The target is a FAS1 domain-containing protein.

Target sequence: MKDIVETAMEAGSFKTLVTAVQAAGLVDALKSPGPFTVFAPNDEAFSKLPAGTVEGLLKDLPKLKSVLTYHVISGKVMSAQAIQLATTQKPARVPTLQGSPVELKLEGLFTKVLYVNNAKVIATDIEATNGVIHVIDSVILPPNM

Starting antibody Fv, numbered sequentially along each chain: VH: QVQLQESGPGLVKPSETLSLTCTVSGFSDEPYGDHWVRQAPGKGLEWLGVIYSDGSPDYNTPFTSRLTISVDTSKNQFSLKLSSVTAADTAVYYCARQEFNALQHWGQGTLVTVSS VL: EIVLTQSPDFQSVTPKEKVTITCRASQSVVNVLHWYQQKPDQSPKLLIKHANKLESGIPSRFSGSGSGTDFTLTINSLEAEDAATYYCQQSLLIPFTFGQGTKLEIK

Structure prediction before any mutation:
Amino acid sequence: MKDIVETAMEAGSFKTLVTAVQAAGLVDALKSPGPFTVFAPNDEAFSKLPAGTVEGLLKDLPKLKSVLTYHVISGKVMSAQAIQLATTQKPARVPTLQGSPVELKLEGLFTKVLYVNNAKVIATDIEATNGVIHVIDSVILPPNM
Amino acid sequence: QVQLQESGPGLVKPSETLSLTCTVSGFSDEPYGDHWVRQAPGKGLEWLGVIYSDGSPDYNTPFTSRLTISVDTSKNQFSLKLSSVTAADTAVYYCARQEFNALQHWGQGTLVTVSS
Amino acid sequence: EIVLTQSPDFQSVTPKEKVTITCRASQSVVNVLHWYQQKPDQSPKLLIKHANKLESGIPSRFSGSGSGTDFTLTINSLEAEDAATYYCQQSLLIPFTFGQGTKLEIK
Repeated sequence: MKDIVETAMEAGSFKTLVTAVQAAGLVDALKSPGPFTVFAPNDEAFSKLPAGTVEGLLKDLPKLKSVLTYHVISGKVMSAQAIQLATTQKPARVPTLQGSPVELKLEGLFTKVLYVNNAKVIATDIEATNGVIHVIDSVILPPNM
Repeated sequence: QVQLQESGPGLVKPSETLSLTCTVSGFSDEPYGDHWVRQAPGKGLEWLGVIYSDGSPDYNTPFTSRLTISVDTSKNQFSLKLSSVTAADTAVYYCARQEFNALQHWGQGTLVTVSS
Repeated sequence: EIVLTQSPDFQSVTPKEKVTITCRASQSVVNVLHWYQQKPDQSPKLLIKHANKLESGIPSRFSGSGSGTDFTLTINSLEAEDAATYYCQQSLLIPFTFGQGTKLEIK
């Protein structure tokens, strides 16, 4: 089993995320023992951003670091725990490494689906040595950005 | 190292607004949030709220109607305003900086007494 | 909100003894639980973060363990300077919450 960074690289569907983590100088931080929970936008999620957004972030490293750390929470929060939080509080507000919280909530008529902010969690519980990855279908942005 | 210092009046009359400022000095590249925590005499720690680096706040449930936390980035300060105070609001007020998820750095605390 | 209940509320202890303080959460906080020491007339001081990570400059006689709902702070050989009140605190879920505190006194 590999760490979060190695796991994301091996999967092949997180090329933009991995490039951004490298550019922001966050590789060593995300290889630390954590544990961490990463809400990882896949490459399709990044493609939903307006044209030029990723390029602009790559030229503004403090802002890029802020966006990337907004996708990370401290602790190994498996999907069952995330669902419990979202069920207990509506929504559950969970601080991120960026500082500002994300909101965990369940939505849906028949099958409840986990959301982080407005991003749908589309795959869960990808375990790594230093945490867990949940895949999301869009990039989440800190408030007031 | 990051250092925090509370300032403000030590005496506030009932029904008035308690106003405190925390001045932050030093540098850290860790992501952060800035918190207020209080402690009534002889009692435990009570979390009041936080303001994150993006200017957004969260408040503990009992305080949502009376508490405002704000930031002045030009002065490296954040502040607390607690309206409609009573004797129950007499406490030592601490400012603290969260790094990652822990309250890493604490001010010295300032006693605020609510009395006529 | 997540309620943290510490045990005991108070303990009078002899130097050199092992001291154990527990913190129980009303629901899982995973490992996002921290321990603070507050000496008389001082501000709180972070001892242990994320259940078991000892802060720099804290003596190695302090250790933490646990995950989920049950957590323990241990002082393996109590020293007189350890007379203080100890608080657990969770930061997984807003609002943040503290335990009620455990006061240690030296006999």

All structures and outcomes here are predicted rather than measured, and real binding may differ.

Problem: With the starting design as the baseline, what does heavy-chain D54V do together with light-chain N31S/L93N/I94Q?

Solution: The calculation rates this mutant about level with the baseline, which is kept. The antibody takes a different pose. Heavy-chain position 54 trades hydrogen bonds to target S100 and N144 for packing against E107 and Y115. Light-chain N93 hydrogen-bonds to target S13, while light-chain S31 and Q94 find no lasting partners. Similar outcomes can conceal different interfaces.

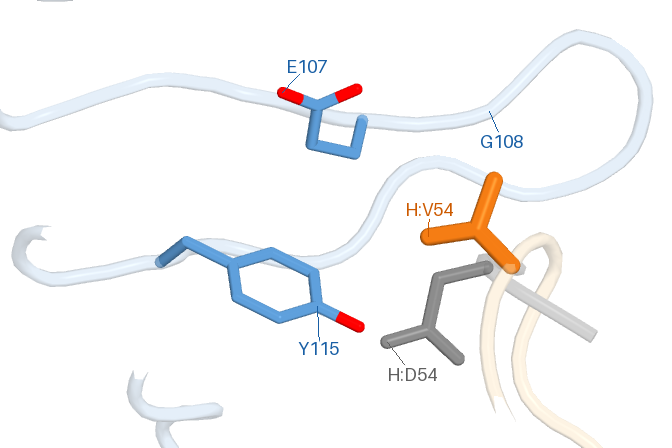
Heavy-chain D54V near target E107 and Y115, with the old binder overlaid on the new pose (old side chain gray, new orange, target residues blue). Only one of the repeated predictions is pictured each time, with dashes for its possible hydrogen bonds; the text goes by what most predictions agree on, which may be fewer bonds.

Problem: How does heavy-chain G55Y/D58Q with light-chain I94Y/P95Y fare?

Solution: It is predicted to destabilize the complex greatly, and no reliable pose emerges. In the baseline, target R93 forms a salt bridge with heavy-chain D58 and a backbone hydrogen bond with light-chain I94. Neutral glutamine cannot keep the salt bridge, and three tyrosines add considerable bulk, but no single substitution can be blamed.

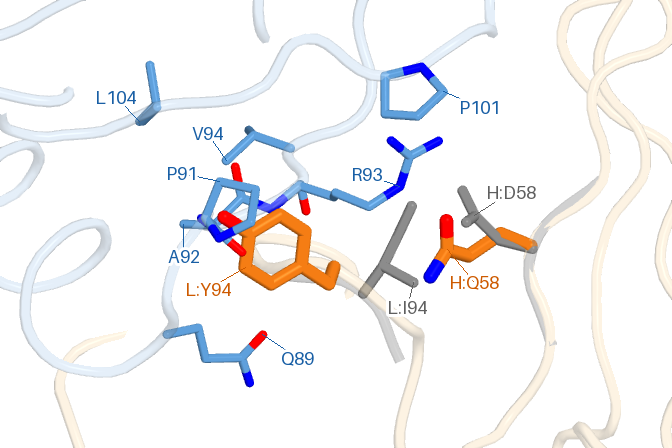
Light-chain I94Y and heavy-chain D58Q, overlaid on the earlier pose near target R93 and P101.

Problem: What follows from heavy-chain F100Y alone?

Solution: This mutant is less likely to bind, by the model. The CDR-H3 phenylalanine rests against target L97, a hydrophobic pairing. With tyrosine the antibody's placement becomes uncertain, and the contacts do not explain why one hydroxyl matters.

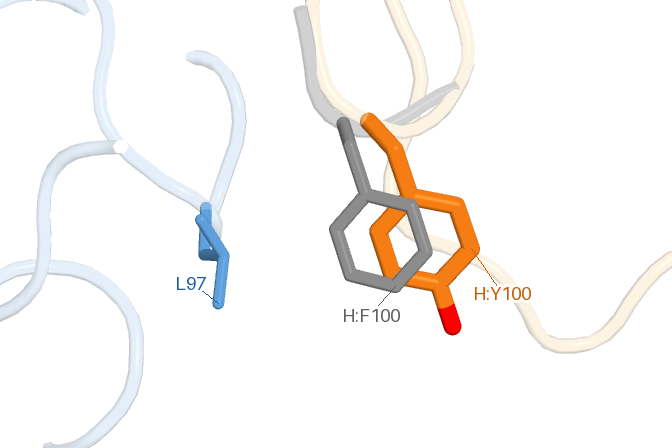
Heavy-chain F100Y beside target L97.

Problem: What is the effect of light-chain L93Y in CDR-L3?

Solution: The modelled interface deteriorates sharply. Leucine nestles among target L85, Q89 and A92, where a helix leads toward a strand. The mutant has no dependable pose, perhaps because a rigid aromatic ring is too large for that space.

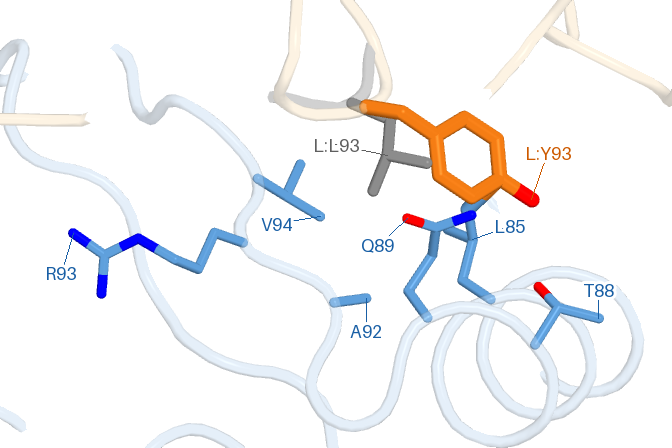
Light-chain L93Y among target L85, Q89 and A92.

Problem: How does heavy-chain P31G with light-chain S91N/L93D compare?

Solution: It is strongly disfavored by the calculation, which cannot place it reliably. Heavy-chain P31 lies against target L97 and Q98, and glycine removes that side chain. Light-chain D93 would bring a charge beside hydrophobic target L85. Either could hurt, as could replacing light-chain S91, which grazes target P95.

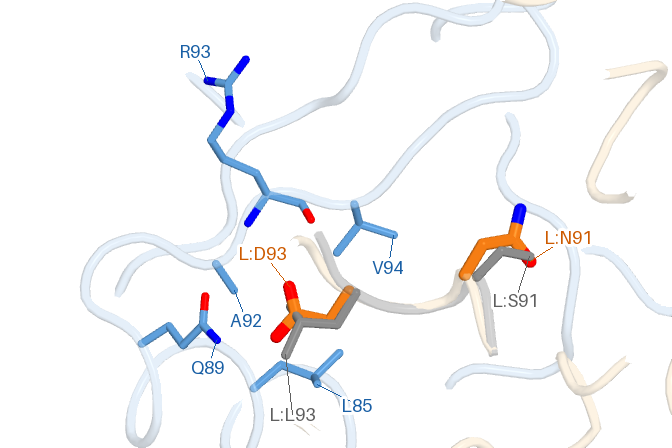
Light-chain S91N/L93D, overlaid on the earlier pose near target L85, Q89 and A92.

Problem: What does light-chain F96W do by itself?

Solution: The model finds binding much less likely and settles on no clear pose. This CDR-L3 phenylalanine sits against target P95, a common pairing of aromatic ring and proline. The larger indole may fit poorly with the rest of this particular baseline.

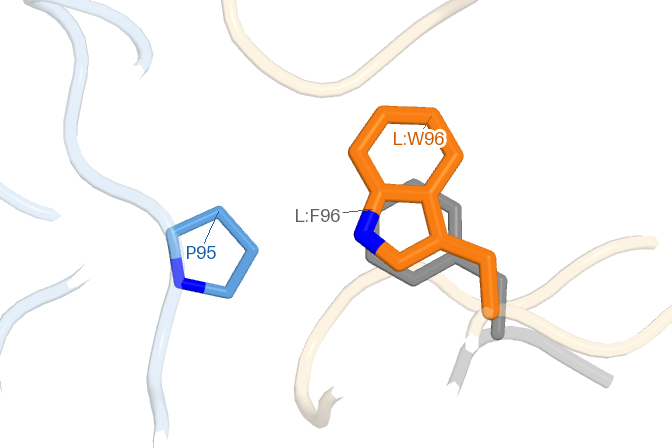
Light-chain F96W beside target P95.

Problem: How does the model respond to light-chain I94V?

Solution: It predicts a large destabilization, with the pose left uncertain. Isoleucine contacts target R93, P95 and P101 while pairing its backbone with that of R93. Valine could make the same hydrogen bond, so reduced side-chain packing is the likelier cause.

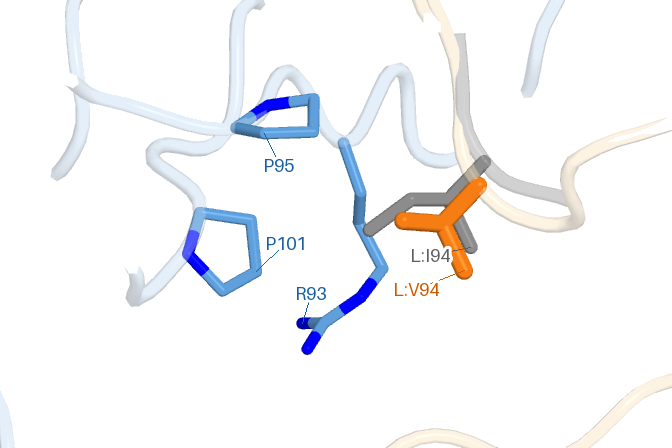
Light-chain I94V with target R93, P95 and P101.

Problem: What happens with light-chain V30E in CDR-L1?

Solution: The modelled interface improves greatly, and this mutant becomes the baseline. Glutamate keeps valine's packing against target G75 and K76 and adds a hydrogen bond to the K76 backbone. Light-chain V32 also gains contact with target S74. A longer side chain that accepts hydrogen bonds plausibly helps seat CDR-L1 on this target loop.

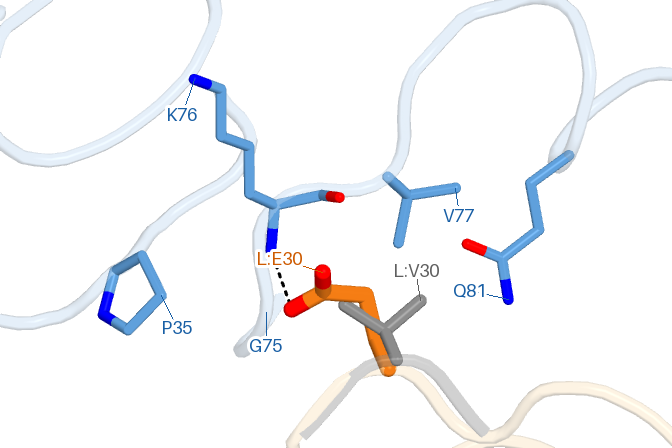
Light-chain V30E beside target G75, K76 and V77.

Problem: What comes of light-chain E30H/L92S/L93F/I94E?

Solution: The calculation heavily disfavors it and yields no trustworthy pose. The mutant gives up the glutamate bonded to target K76, puts a ring beside target L85, and replaces the isoleucine on target P95 with a charge. Light-chain positions 93 and 94 are each sensitive alone, which makes them reasonable suspects.

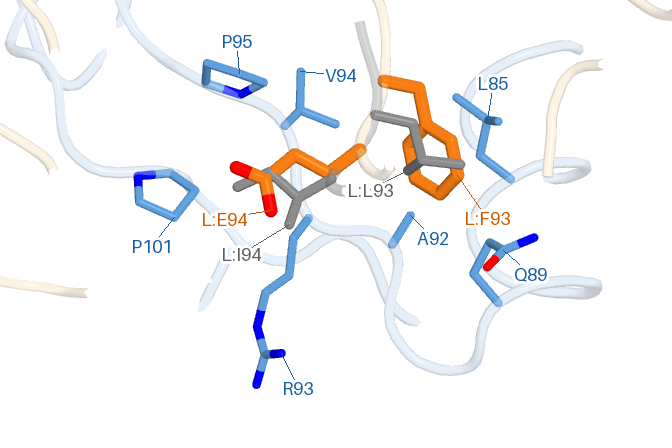
Light-chain L93F/I94E near target L85, R93 and P95.

Problem: Where does heavy-chain Y32S with light-chain N31E/L92E stand?

Solution: It is far less likely to bind, by the model, and its placement is unresolved. All three original residues touch the target only lightly, so lost contacts explain little. The new negative charges may be costly near nonpolar target P35 and V77.

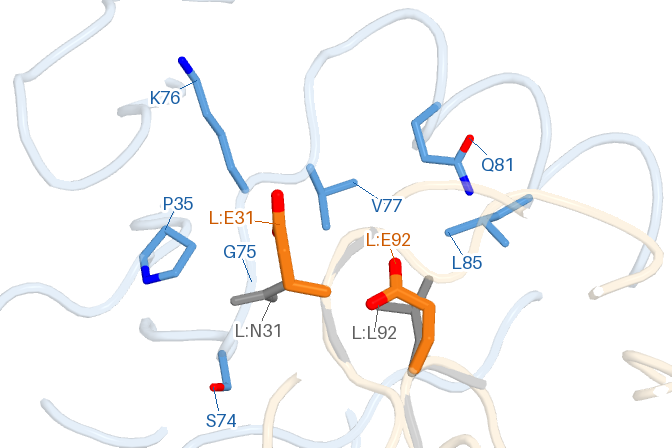
Light-chain N31E/L92E near target P35, S74 and V77.

Problem: What does heavy-chain F100Y do now that the baseline carries light-chain V30E?

Solution: Predicted stability is essentially unchanged, so the baseline stays. Here phenylalanine has no persistent target contact, while tyrosine reaches target L97 without evident benefit. The same substitution can behave differently on different backgrounds.

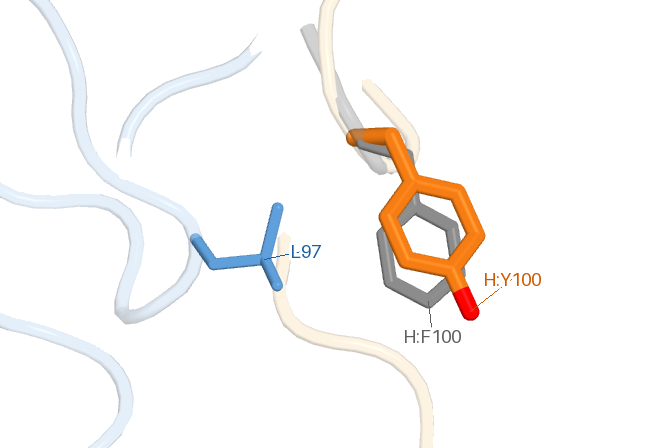
Heavy-chain F100Y next to target L97.

Problem: How does heavy-chain P31N in CDR-H1 fare?

Solution: It is predicted to stabilize the complex and joins the baseline. Asparagine lies against target Q98 just as proline does, but heavy-chain D54 now hydrogen-bonds to Q98 too. The benefit may be indirect, with the loss of rigid proline letting neighboring loops adjust.

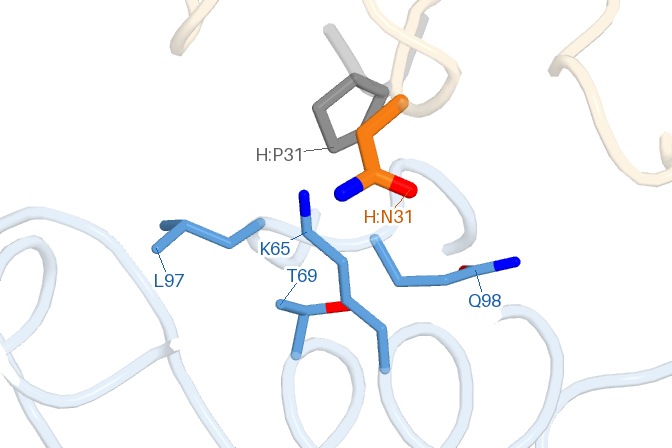
Heavy-chain P31N near target L97 and Q98.

Problem: What results from heavy-chain D54E with light-chain E30T/F96W?

Solution: The mutant is favored by the calculation, and all three substitutions carry forward. In CDR-H2, the longer heavy-chain E54 keeps its contacts with target S100, P143 and N144, adding a hydrogen bond to N144 and dropping the one to Q98. Light-chain T30 loses the bond to target K76, while light-chain W96 maintains the packing against target P95.

Elsewhere, heavy-chain Y32 meets target G99, heavy-chain N31 leaves target Q98, and light-chain I94 leaves target P101. These mixed changes single out no cause, but in this combination light-chain E30 is dispensable and W96 is tolerated.

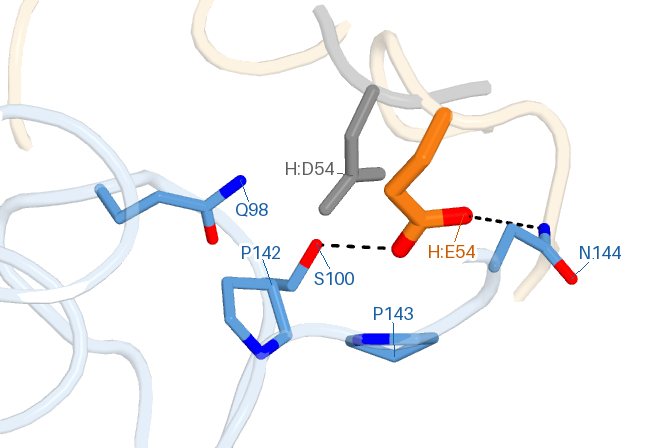
Heavy-chain D54E among target Q98, S100, P143 and N144.

Problem: What is the effect of heavy-chain Q98S/F100Y/A102V with light-chain L92F?

Solution: The modelled interface improves, making this the new baseline. Light-chain F92 packs against target V77 and L85, whereas leucine only skims the surface. Heavy-chain Y100 engages target L97, while heavy-chain S98 and V102 make no lasting target contact.

Heavy-chain N101 shifts its hydrogen bond from target S74 to the T96 backbone. Heavy-chain N31 regains target Q98, light-chain T30 settles on target G75, and heavy-chain Y32 releases target G99. Better hydrophobic coverage is a plausible explanation, though the four substitutions cannot be credited separately.

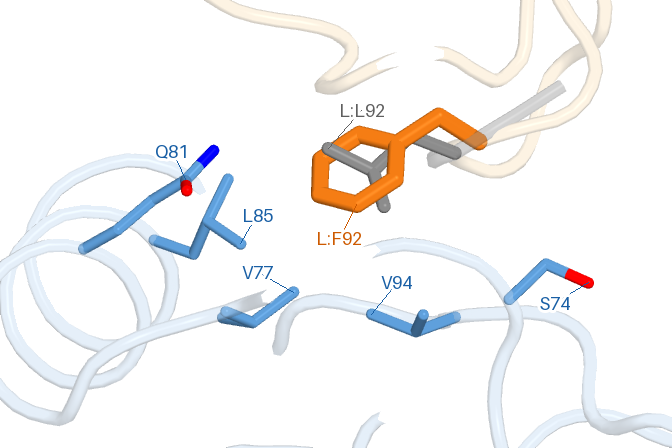
Light-chain L92F near target V77, Q81 and L85.

The best design overall carries heavy-chain P31N/D54E/Q98S/F100Y/A102V and light-chain V30T/L92F/F96W. The calculation favors it far above the start and is confident of its interface.

Final sequence: VH: QVQLQESGPGLVKPSETLSLTCTVSGFSDENYGDHWVRQAPGKGLEWLGVIYSEGSPDYNTPFTSRLTISVDTSKNQFSLKLSSVTAADTAVYYCARSEYNVLQHWGQGTLVTVSS VL: EIVLTQSPDFQSVTPKEKVTITCRASQSVTNVLHWYQQKPDQSPKLLIKHANKLESGIPSRFSGSGSGTDFTLTINSLEAEDAATYYCQQSFLIPWTFGQGTKLEIK

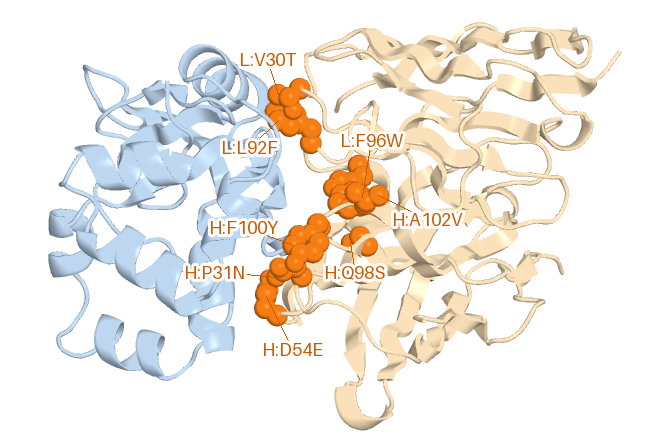
The whole final complex, with the target pale blue, the binder pale orange and side chains that differ from the start as orange spheres.

The predictions favor a hydrophobic CDR-L3 against this target. That means leucine at light-chain 93 for target L85, Q89 and A92, and isoleucine at light-chain 94 for target R93 and P95, with its backbone hydrogen bond intact. Phenylalanine at light-chain 92 appears to suit target V77 and L85.

On the heavy chain, the favored design has acidic residues at 58, for target R93, and at 54, for target S100 and N144. Aromatic heavy-chain Y52 covers target G99 to P101, and heavy-chain Y100 meets target L97. Glutamate at light-chain 30 and asparagine at heavy-chain 31 each help as single substitutions, though threonine serves at the former in combination.

The predictions argue against enlarging light-chain L93 to tyrosine or trimming I94 to valine. Combinations that put acids at light-chain 92 to 94 or remove the heavy-chain D58 charge are also disfavored. Light-chain F96W and heavy-chain F100Y depend on context, since each is disfavored alone on the starting design yet present in the best one.